Designing a minibinder against a CheX-like domain

How can a small protein cover exposed hydrophobic side chains when charged and polar groups lie among them? Burying nonpolar surface is favorable, but a polar group stripped of water needs a new partner. Our target, a chemotaxis phosphatase CheX-like domain-containing protein from Eubacteriales, poses this problem on a largely helical face.

Target sequence: MIEKEKQQVLSIFDEAIYKVSHKLLRIELRKMTDANGWKPDETKEYYRGVIHMHGYLNATLIYYFPEELYDYIVRTMNCGSLPSEDERQLYIGEFINITCGHAISRLNDMLGKSTRITVPHLYARSDILEEIPEENRMVLPYQSEKGVLHVIACSD

Starting binder, 88 residues: MSKEEKFKELVRKVAEIRRRGIKKGDEEFFKSLFSRLDKLKEKAKKDKELDRMIGVLIRLLEVGKDLFDEEAQEELKEILEEAKELLK

Structure prediction before any mutation:
Amino acid sequence: MIEKEKQQVLSIFDEAIYKVSHKLLRIELRKMTDANGWKPDETKEYYRGVIHMHGYLNATLIYYFPEELYDYIVRTMNCGSLPSEDERQLYIGEFINITCGHAISRLNDMLGKSTRITVPHLYARSDILEEIPEENRMVLPYQSEKGVLHVIACSD
Amino acid sequence: MSKEEKFKELVRKVAEIRRRGIKKGDEEFFKSLFSRLDKLKEKAKKDKELDRMIGVLIRLLEVGKDLFDEEAQEELKEILEEAKELLK
Repeated sequence: MIEKEKQQVLSIFDEAIYKVSHKLLRIELRKMTDANGWKPDETKEYYRGVIHMHGYLNATLIYYFPEELYDYIVRTMNCGSLPSEDERQLYIGEFINITCGHAISRLNDMLGKSTRITVPHLYARSDILEEIPEENRMVLPYQSEKGVLHVIACSD
Repeated sequence: MSKEEKFKELVRKVAEIRRRGIKKGDEEFFKSLFSRLDKLKEKAKKDKELDRMIGVLIRLLEVGKDLFDEEAQEELKEILEEAKELLK
């Protein structure tokens, strides 16, 4: 991937995360600078979801939600009350789907290429963390008042 | 069925419709759909919880409107009719 095109892809994804969080949840997830090198703490449990991109872009995106942000998302979409486990998976899945889908729709238009996304899959908190070599991943951190959302992008 | 349970059912249906793919929607259809949803929200303004539920439904549909396929339009019309049940 050409460096200029990579910057365009990242900018569009950052904008999608910001716009979706603002419009849907009334919070702002803003891209942090200088956050390369973050990795999940093996002693902690994380709320995680994964979505795959296939086509012109081929990548796996793993969303790591801090607990406070996760709780805020599911409660906000459930109109204030804590939803059931199935409903939480629905809400978080929709958040992941819309952020990635919004970005991919814009990228397909801009680049004149076709990339598709899969249905998001949510991991149980106790699931074993998959170890990804640093050279094959990019860490995208997004700051909010409810904590930092980390999205790990793993190119094919 | 309680209003909250009906709201959750509508969210599930929207999520299922959206999982079928990415496609640019019919602009006139969505303009009409959101106009009708805004009218429902106006009717719900006196009920705080109903206003909140319809508001979340509108935001969910609007933020992801480009993620519906060609067949979604009829299903979204059905979702609009079911959303009117919240006003009973």

On the target, L24, M77, L90, Y91 and I98 share the site with E87, E94, N97, S105 and D109. The binder meets them with helix 1, helix 3 and the loop after each. All structures and effects on binding here are a prediction model's presumably reasonable estimates, and none is a measurement. Substitutions are always in the binder, and each variant is compared with the best design so far, called the template.

1. D38N is predicted to weaken binding greatly. The binder's D38 lies in helix 2 and has no lasting contact with the target, yet replacing its carboxylate with an amide leaves the model unable to place the binder reliably. The contacts do not explain this. The starting design remains the template.

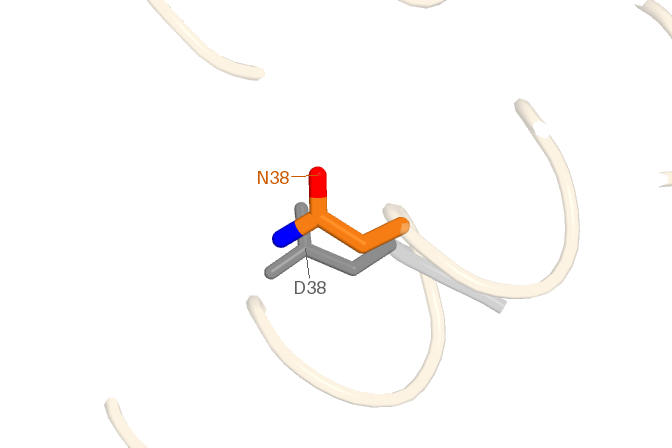
D38N, with the variant laid onto the earlier design's pose and no target residue near enough to draw; close-ups show the old side chain in gray, the new one in orange and target residues in blue. Dashes in these pictures mark polar contacts in a single prediction; the discussion ignores those that don't recur across predictions.

2. With R18H, K65R and L67Q together, predicted affinity is higher. In helix 1, R18 forms a salt bridge with the target's E94 and rests against I98; histidine keeps both partners, now reaching E94 by a hydrogen bond. In the loop after helix 3, L67 covers the target's I98 and G101, whereas glutamine only grazes H102 and S105. Position 65 makes no stable contact with either side chain. The binder also shifts, so that its K8 trades the target's E87 for D86 as a salt-bridge partner and its A15 backbone bonds to the target's N97. No single substitution can take the credit, and all three enter the template.

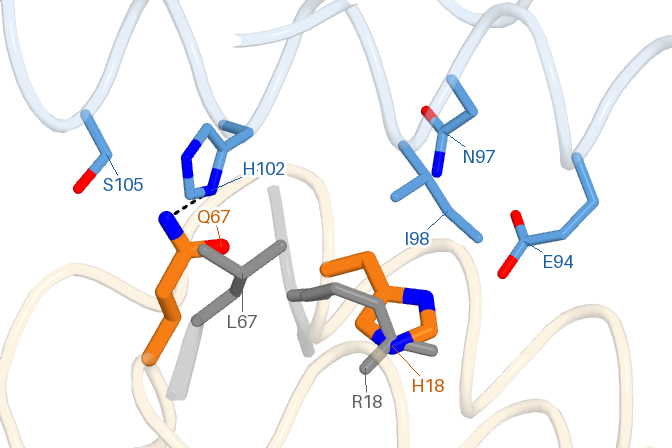
R18H and L67Q near the target's E94, N97, I98, H102 and S105, with the old binder laid onto the new pose.

3. Combining H18D, G55D and R59K makes predicted binding much weaker. In the template, H18 bonds to the target's E94, G55 in helix 3 just brushes C79, and R59 donates hydrogen bonds to the backbone of L24 and T76. The variant has no trustworthy docked structure. Aspartate might be repelled by E94, and lysine offers fewer bonding directions than arginine, but the causes cannot be separated. The template stands.

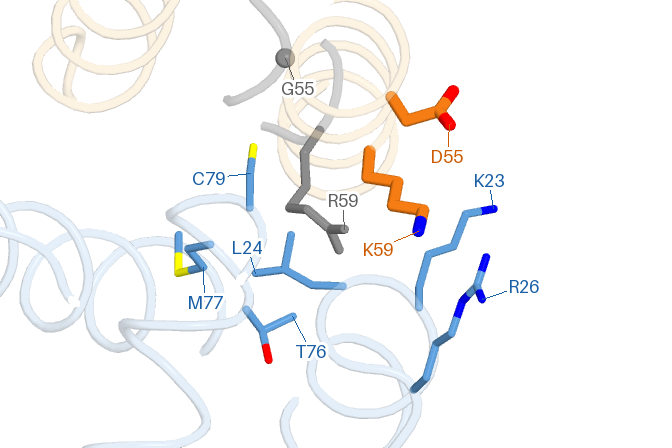
R59K and G55D with the target's K23, L24, R26, T76, M77 and C79.

4. For G25P, predicted affinity is lower. Neither residue at this loop position holds a contact with the target. Elsewhere, the binder's R19 loses its hydrogen bond to the target's N97, and R12 replaces V11 against the target's L90. Proline restricts the backbone far more than glycine, so it may disturb how the loop positions helix 1. Glycine stays.

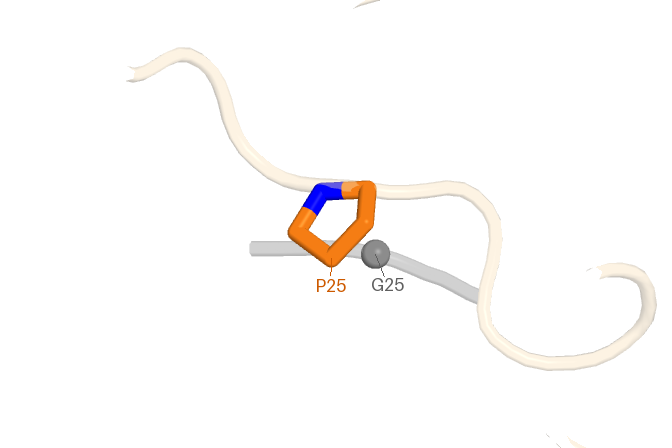
G25P, with no target residue close enough to be drawn.

5. A15V, R19T and V63I are jointly predicted to be very harmful. In helix 1 of the template, the A15 backbone and R19 both bond to the target's N97, and R19 also lies against I117. V63, in helix 3, meets the target's K23 and L24. The model finds no dependable placement for the variant. Threonine is probably too short to replace R19's contacts, though any of the three could be responsible. None is kept.

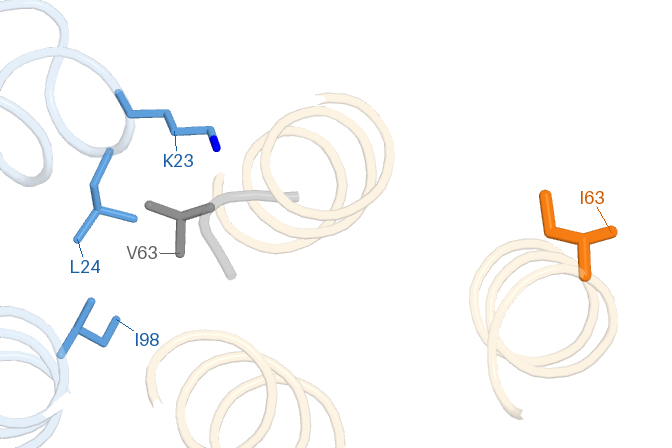
V63I near the target's K23, L24 and I98, with the variant laid onto the earlier design's pose.

6. F7A is predicted to weaken binding. The F7 ring, in helix 1, only skims the target's E87 and Y91, and alanine keeps no contact. The binder shifts, however: its K8 loses the salt bridge to the target's D86, and both K8 and V11 leave L90, although new contacts form, including R12 with L90. The ring may help seat the helix more than its light contacts suggest, and it is retained.

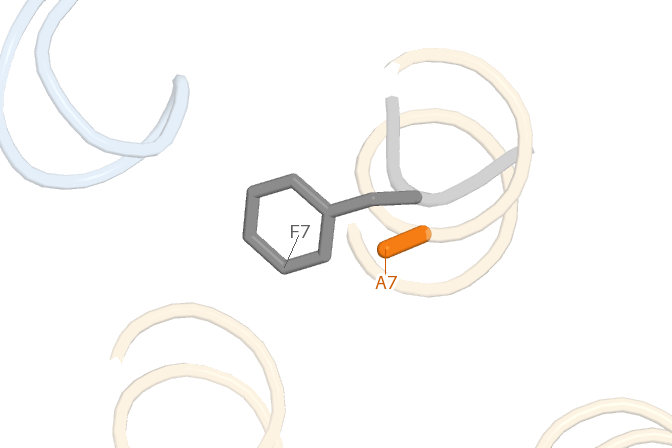
F7A, with the old binder laid onto the new pose and no target residue within drawing range.

7. When F7K, V11D and H18I are made together, predicted affinity is far lower. All lie in helix 1, where F7 lightly meets the target's E87 and Y91, V11 rests on L90, and H18 bonds to E94. No reliable complex emerges. Putting charges at two hydrophobic positions and removing a partner for E94 are all plausible costs, but none is isolated. The template is unchanged.

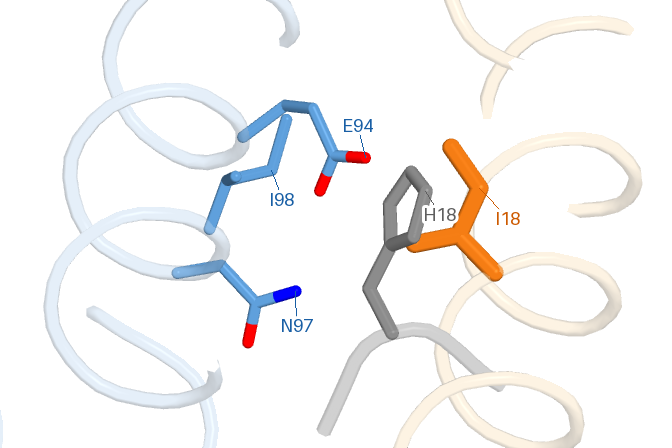
H18I near the target's E94, N97 and I98, with the variant laid onto the earlier design's pose.

8. Q67H gives much weaker predicted binding. The binder's Q67 has only glancing contact with the target's H102 and S105, yet with histidine the model cannot settle on a binding mode. A rigid ring may fit where the loop meets the target less easily than a flexible amide, but the contacts alone do not explain so large an effect. Glutamine stays.

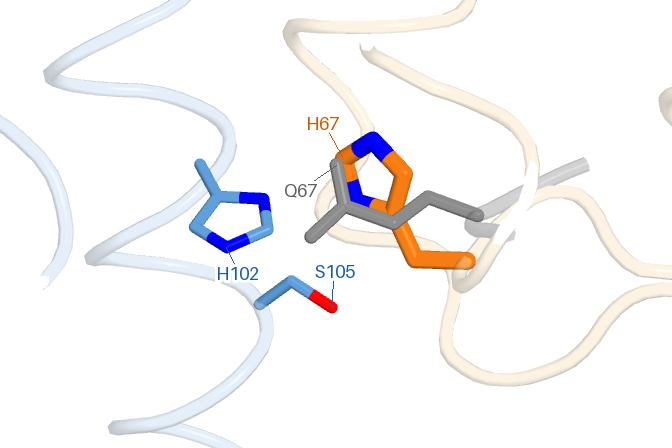
Q67H beside the target's H102 and S105.

9. V11M is predicted to be harmful. In helix 1, valine lies against the target's L90, while the longer methionine reaches Y91 instead. The binder's R12 picks up L90 and its V63 gains I98, but its V56 loses the target's N78. Extra length here may rearrange the interface without improving the fit, so valine is kept.

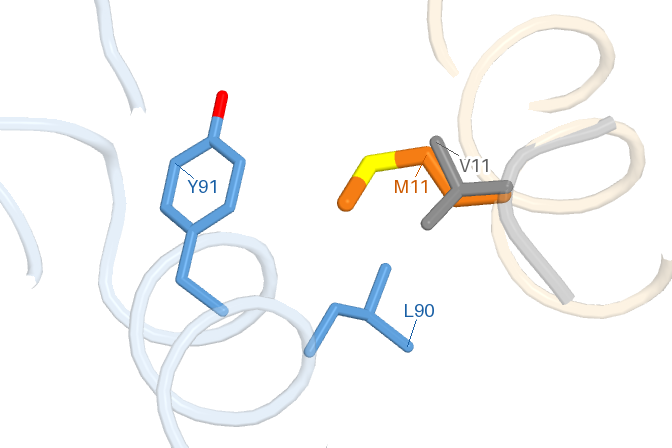
V11M with the target's L90 and Y91.

10. Predicted binding is weaker with R52K, G55V and L60V, all in helix 3. R52 forms hydrogen bonds to the target's N78 and Y91 and a salt bridge with E87; lysine merely leans on C79. Valine at 55 loses glycine's faint contact with C79, while valine at 60 sits more firmly against the target's E94 than leucine does. Losing the arginine's polar network is a plausible cause, though it is not tested alone. The template carries on unaltered.

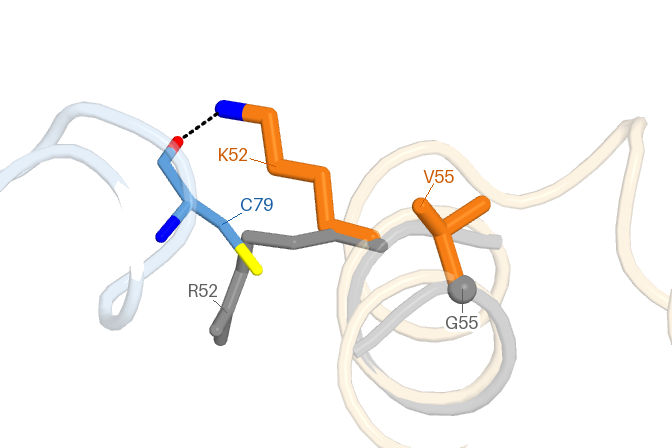
R52K and G55V near the target's C79, with the old binder laid onto the new pose.

11. R12M, G21L and Q67L together lower predicted affinity. Each adds packing: methionine in helix 1 settles against the target's L90, leucine at loop position 21 reaches G101, I104, R116 and I117, and leucine at 67 covers G101 and H102. Meanwhile, the backbone of the binder's I22 loses its hydrogen bond to the target's S105. More hydrophobic contact evidently need not improve the prediction, perhaps because it displaces polar interactions. The set is dropped.

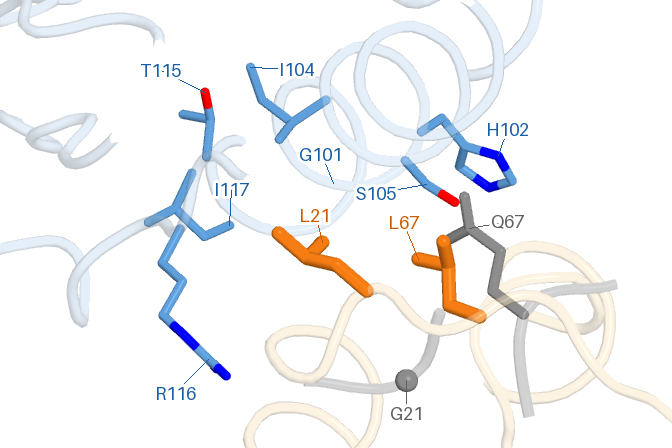
G21L and Q67L among the target's G101, H102, I104, S105, T115, R116 and I117, with the old binder laid onto the new pose.

12. A15I is predicted to strengthen binding greatly. Alanine, in helix 1, contributes a backbone hydrogen bond to the target's N97, whereas isoleucine presses against L90 and E94. The binder shifts: its H18 now supplies the backbone bond to N97 and lies closer against E94, and its R12 meets L90. Its K8 and V11 leave L90, and the K8 salt bridge to the target's D86 is lost. Isoleucine probably fills space that alanine leaves open, between a leucine and the nonpolar stem of a glutamate. This variant becomes the template.

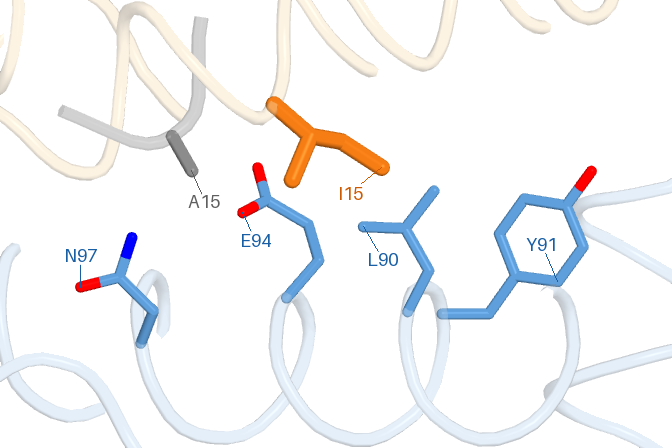
A15I with the target's L90, Y91, E94 and N97.

13. With D66N, predicted affinity is lower. D66, in the loop after helix 3, hydrogen-bonds to the target's S105, which asparagine only grazes. The salt bridge between the binder's K24 and the target's D109 also disappears. Because the two side chains are nearly the same size, the carboxylate's strength as an acceptor is probably what matters. Aspartate stays.

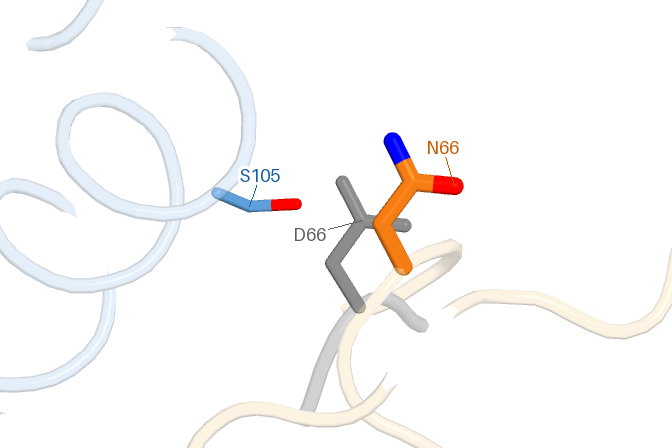
D66N beside the target's S105.

14. Q67L, this time alone, is predicted to weaken binding. In the current template, Q67 hydrogen-bonds to the target's N97. Leucine cannot do so and rests on G101 instead, and the backbone bond from the binder's H18 to N97 goes too. The added packing apparently fails to repay the loss of N97's partners, so glutamine is kept.

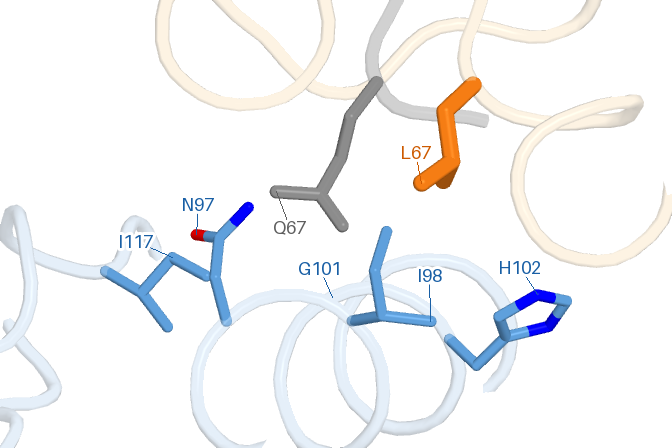
Q67L with the target's N97, I98, G101, H102 and I117.

15. V11I is predicted to be harmless, leaving affinity about the same. Both side chains make only light contact with the target's Y91, so the extra carbon seems to find little to cover. The binder's E5 comes near the target's like-charged E87, with no evident net cost. The template keeps valine.

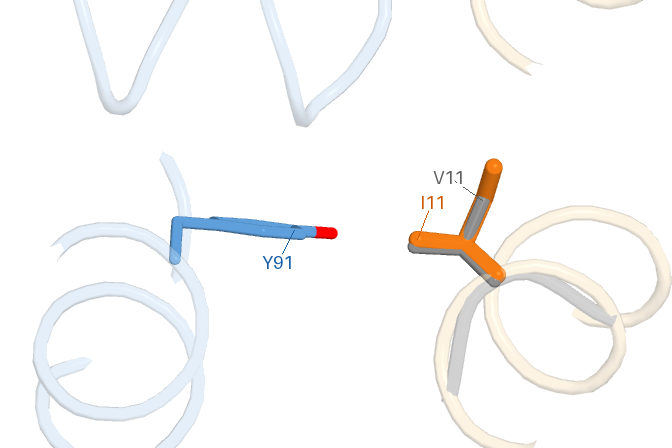
V11I next to the target's Y91.

16. For Q67S, predicted binding is far weaker. Serine makes no lasting contact, so glutamine's bond to the target's N97 is gone. The binder's H18 also loses its backbone bond to N97, its R19 leaves the target's V119, and its I22 leaves I104. Polarity alone appears insufficient: serine lacks glutamine's reach and offers none of leucine's packing. The substitution is not adopted.

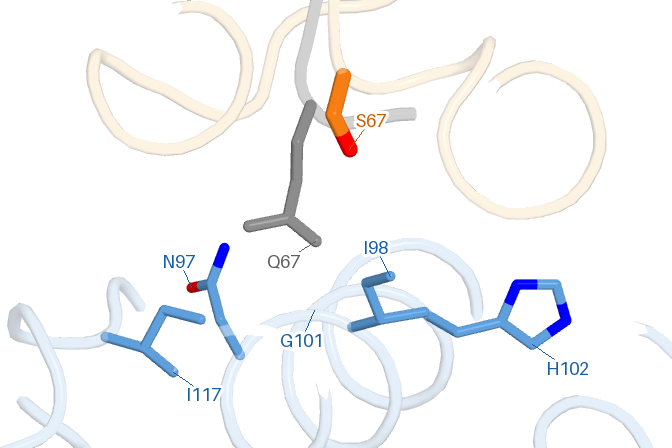
Q67S with the target's N97, I98, G101, H102 and I117.

17. I15E is predicted to be severely harmful. The binder's I15 lies against the target's L90 and E94, and with glutamate the model no longer docks the binder with confidence. A carboxylate here would presumably be both poorly solvated beside the leucine and repelled by E94. Isoleucine stays.

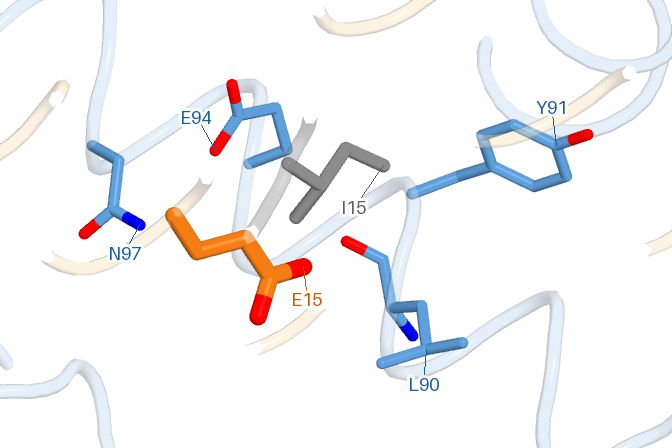
I15E with the target's L90, Y91, E94 and N97.

The best design overall is variant 12, carrying A15I, R18H, K65R and L67Q. Its interface is modelled with confidence, and its predicted affinity is far higher than that of the start.

Final binder: MSKEEKFKELVRKVIEIHRRGIKKGDEEFFKSLFSRLDKLKEKAKKDKELDRMIGVLIRLLEVGRDQFDEEAQEELKEILEEAKELLK

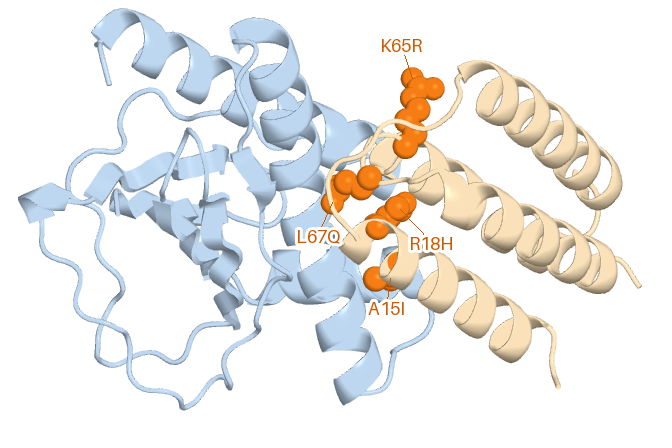
The whole final complex, with the target in pale blue, the binder in pale orange and the side chains that differ from the start as orange spheres.

What does this target want? The predictions favor well-placed hydrophobic side chains with specific polar partners around them. The clearest preference is isoleucine at binder position 15, against the target's L90 and E94. Beside it, the binder's H18 bonds to E94 and, through its backbone, to N97, although histidine's benefit is never isolated. Position 67 favors glutamine, which can reach N97, over leucine, serine or histidine, and position 66 favors aspartate for the target's S105.

The modelled interface also uses the binder's F7, M53 and V56 around the target's C79, its L60 and V63 against L24, and its I22 against G101, I104 and S105. Salt bridges join the binder's K8 and K24 to the target's E87 and D109, and its R52 and R59 bond to the target's backbone. Of these binder residues, only F7 is tested alone, and the ring is favored over alanine. Position 11 accepts valine or isoleucine, while methionine fares worse in the template where it is tried.

The predictions argue against a negative charge at position 15, proline at 25, and trading hydrogen bonds for extra hydrophobic bulk. They also favor leaving the binder's D38 alone, even though it makes no stable contact with the target.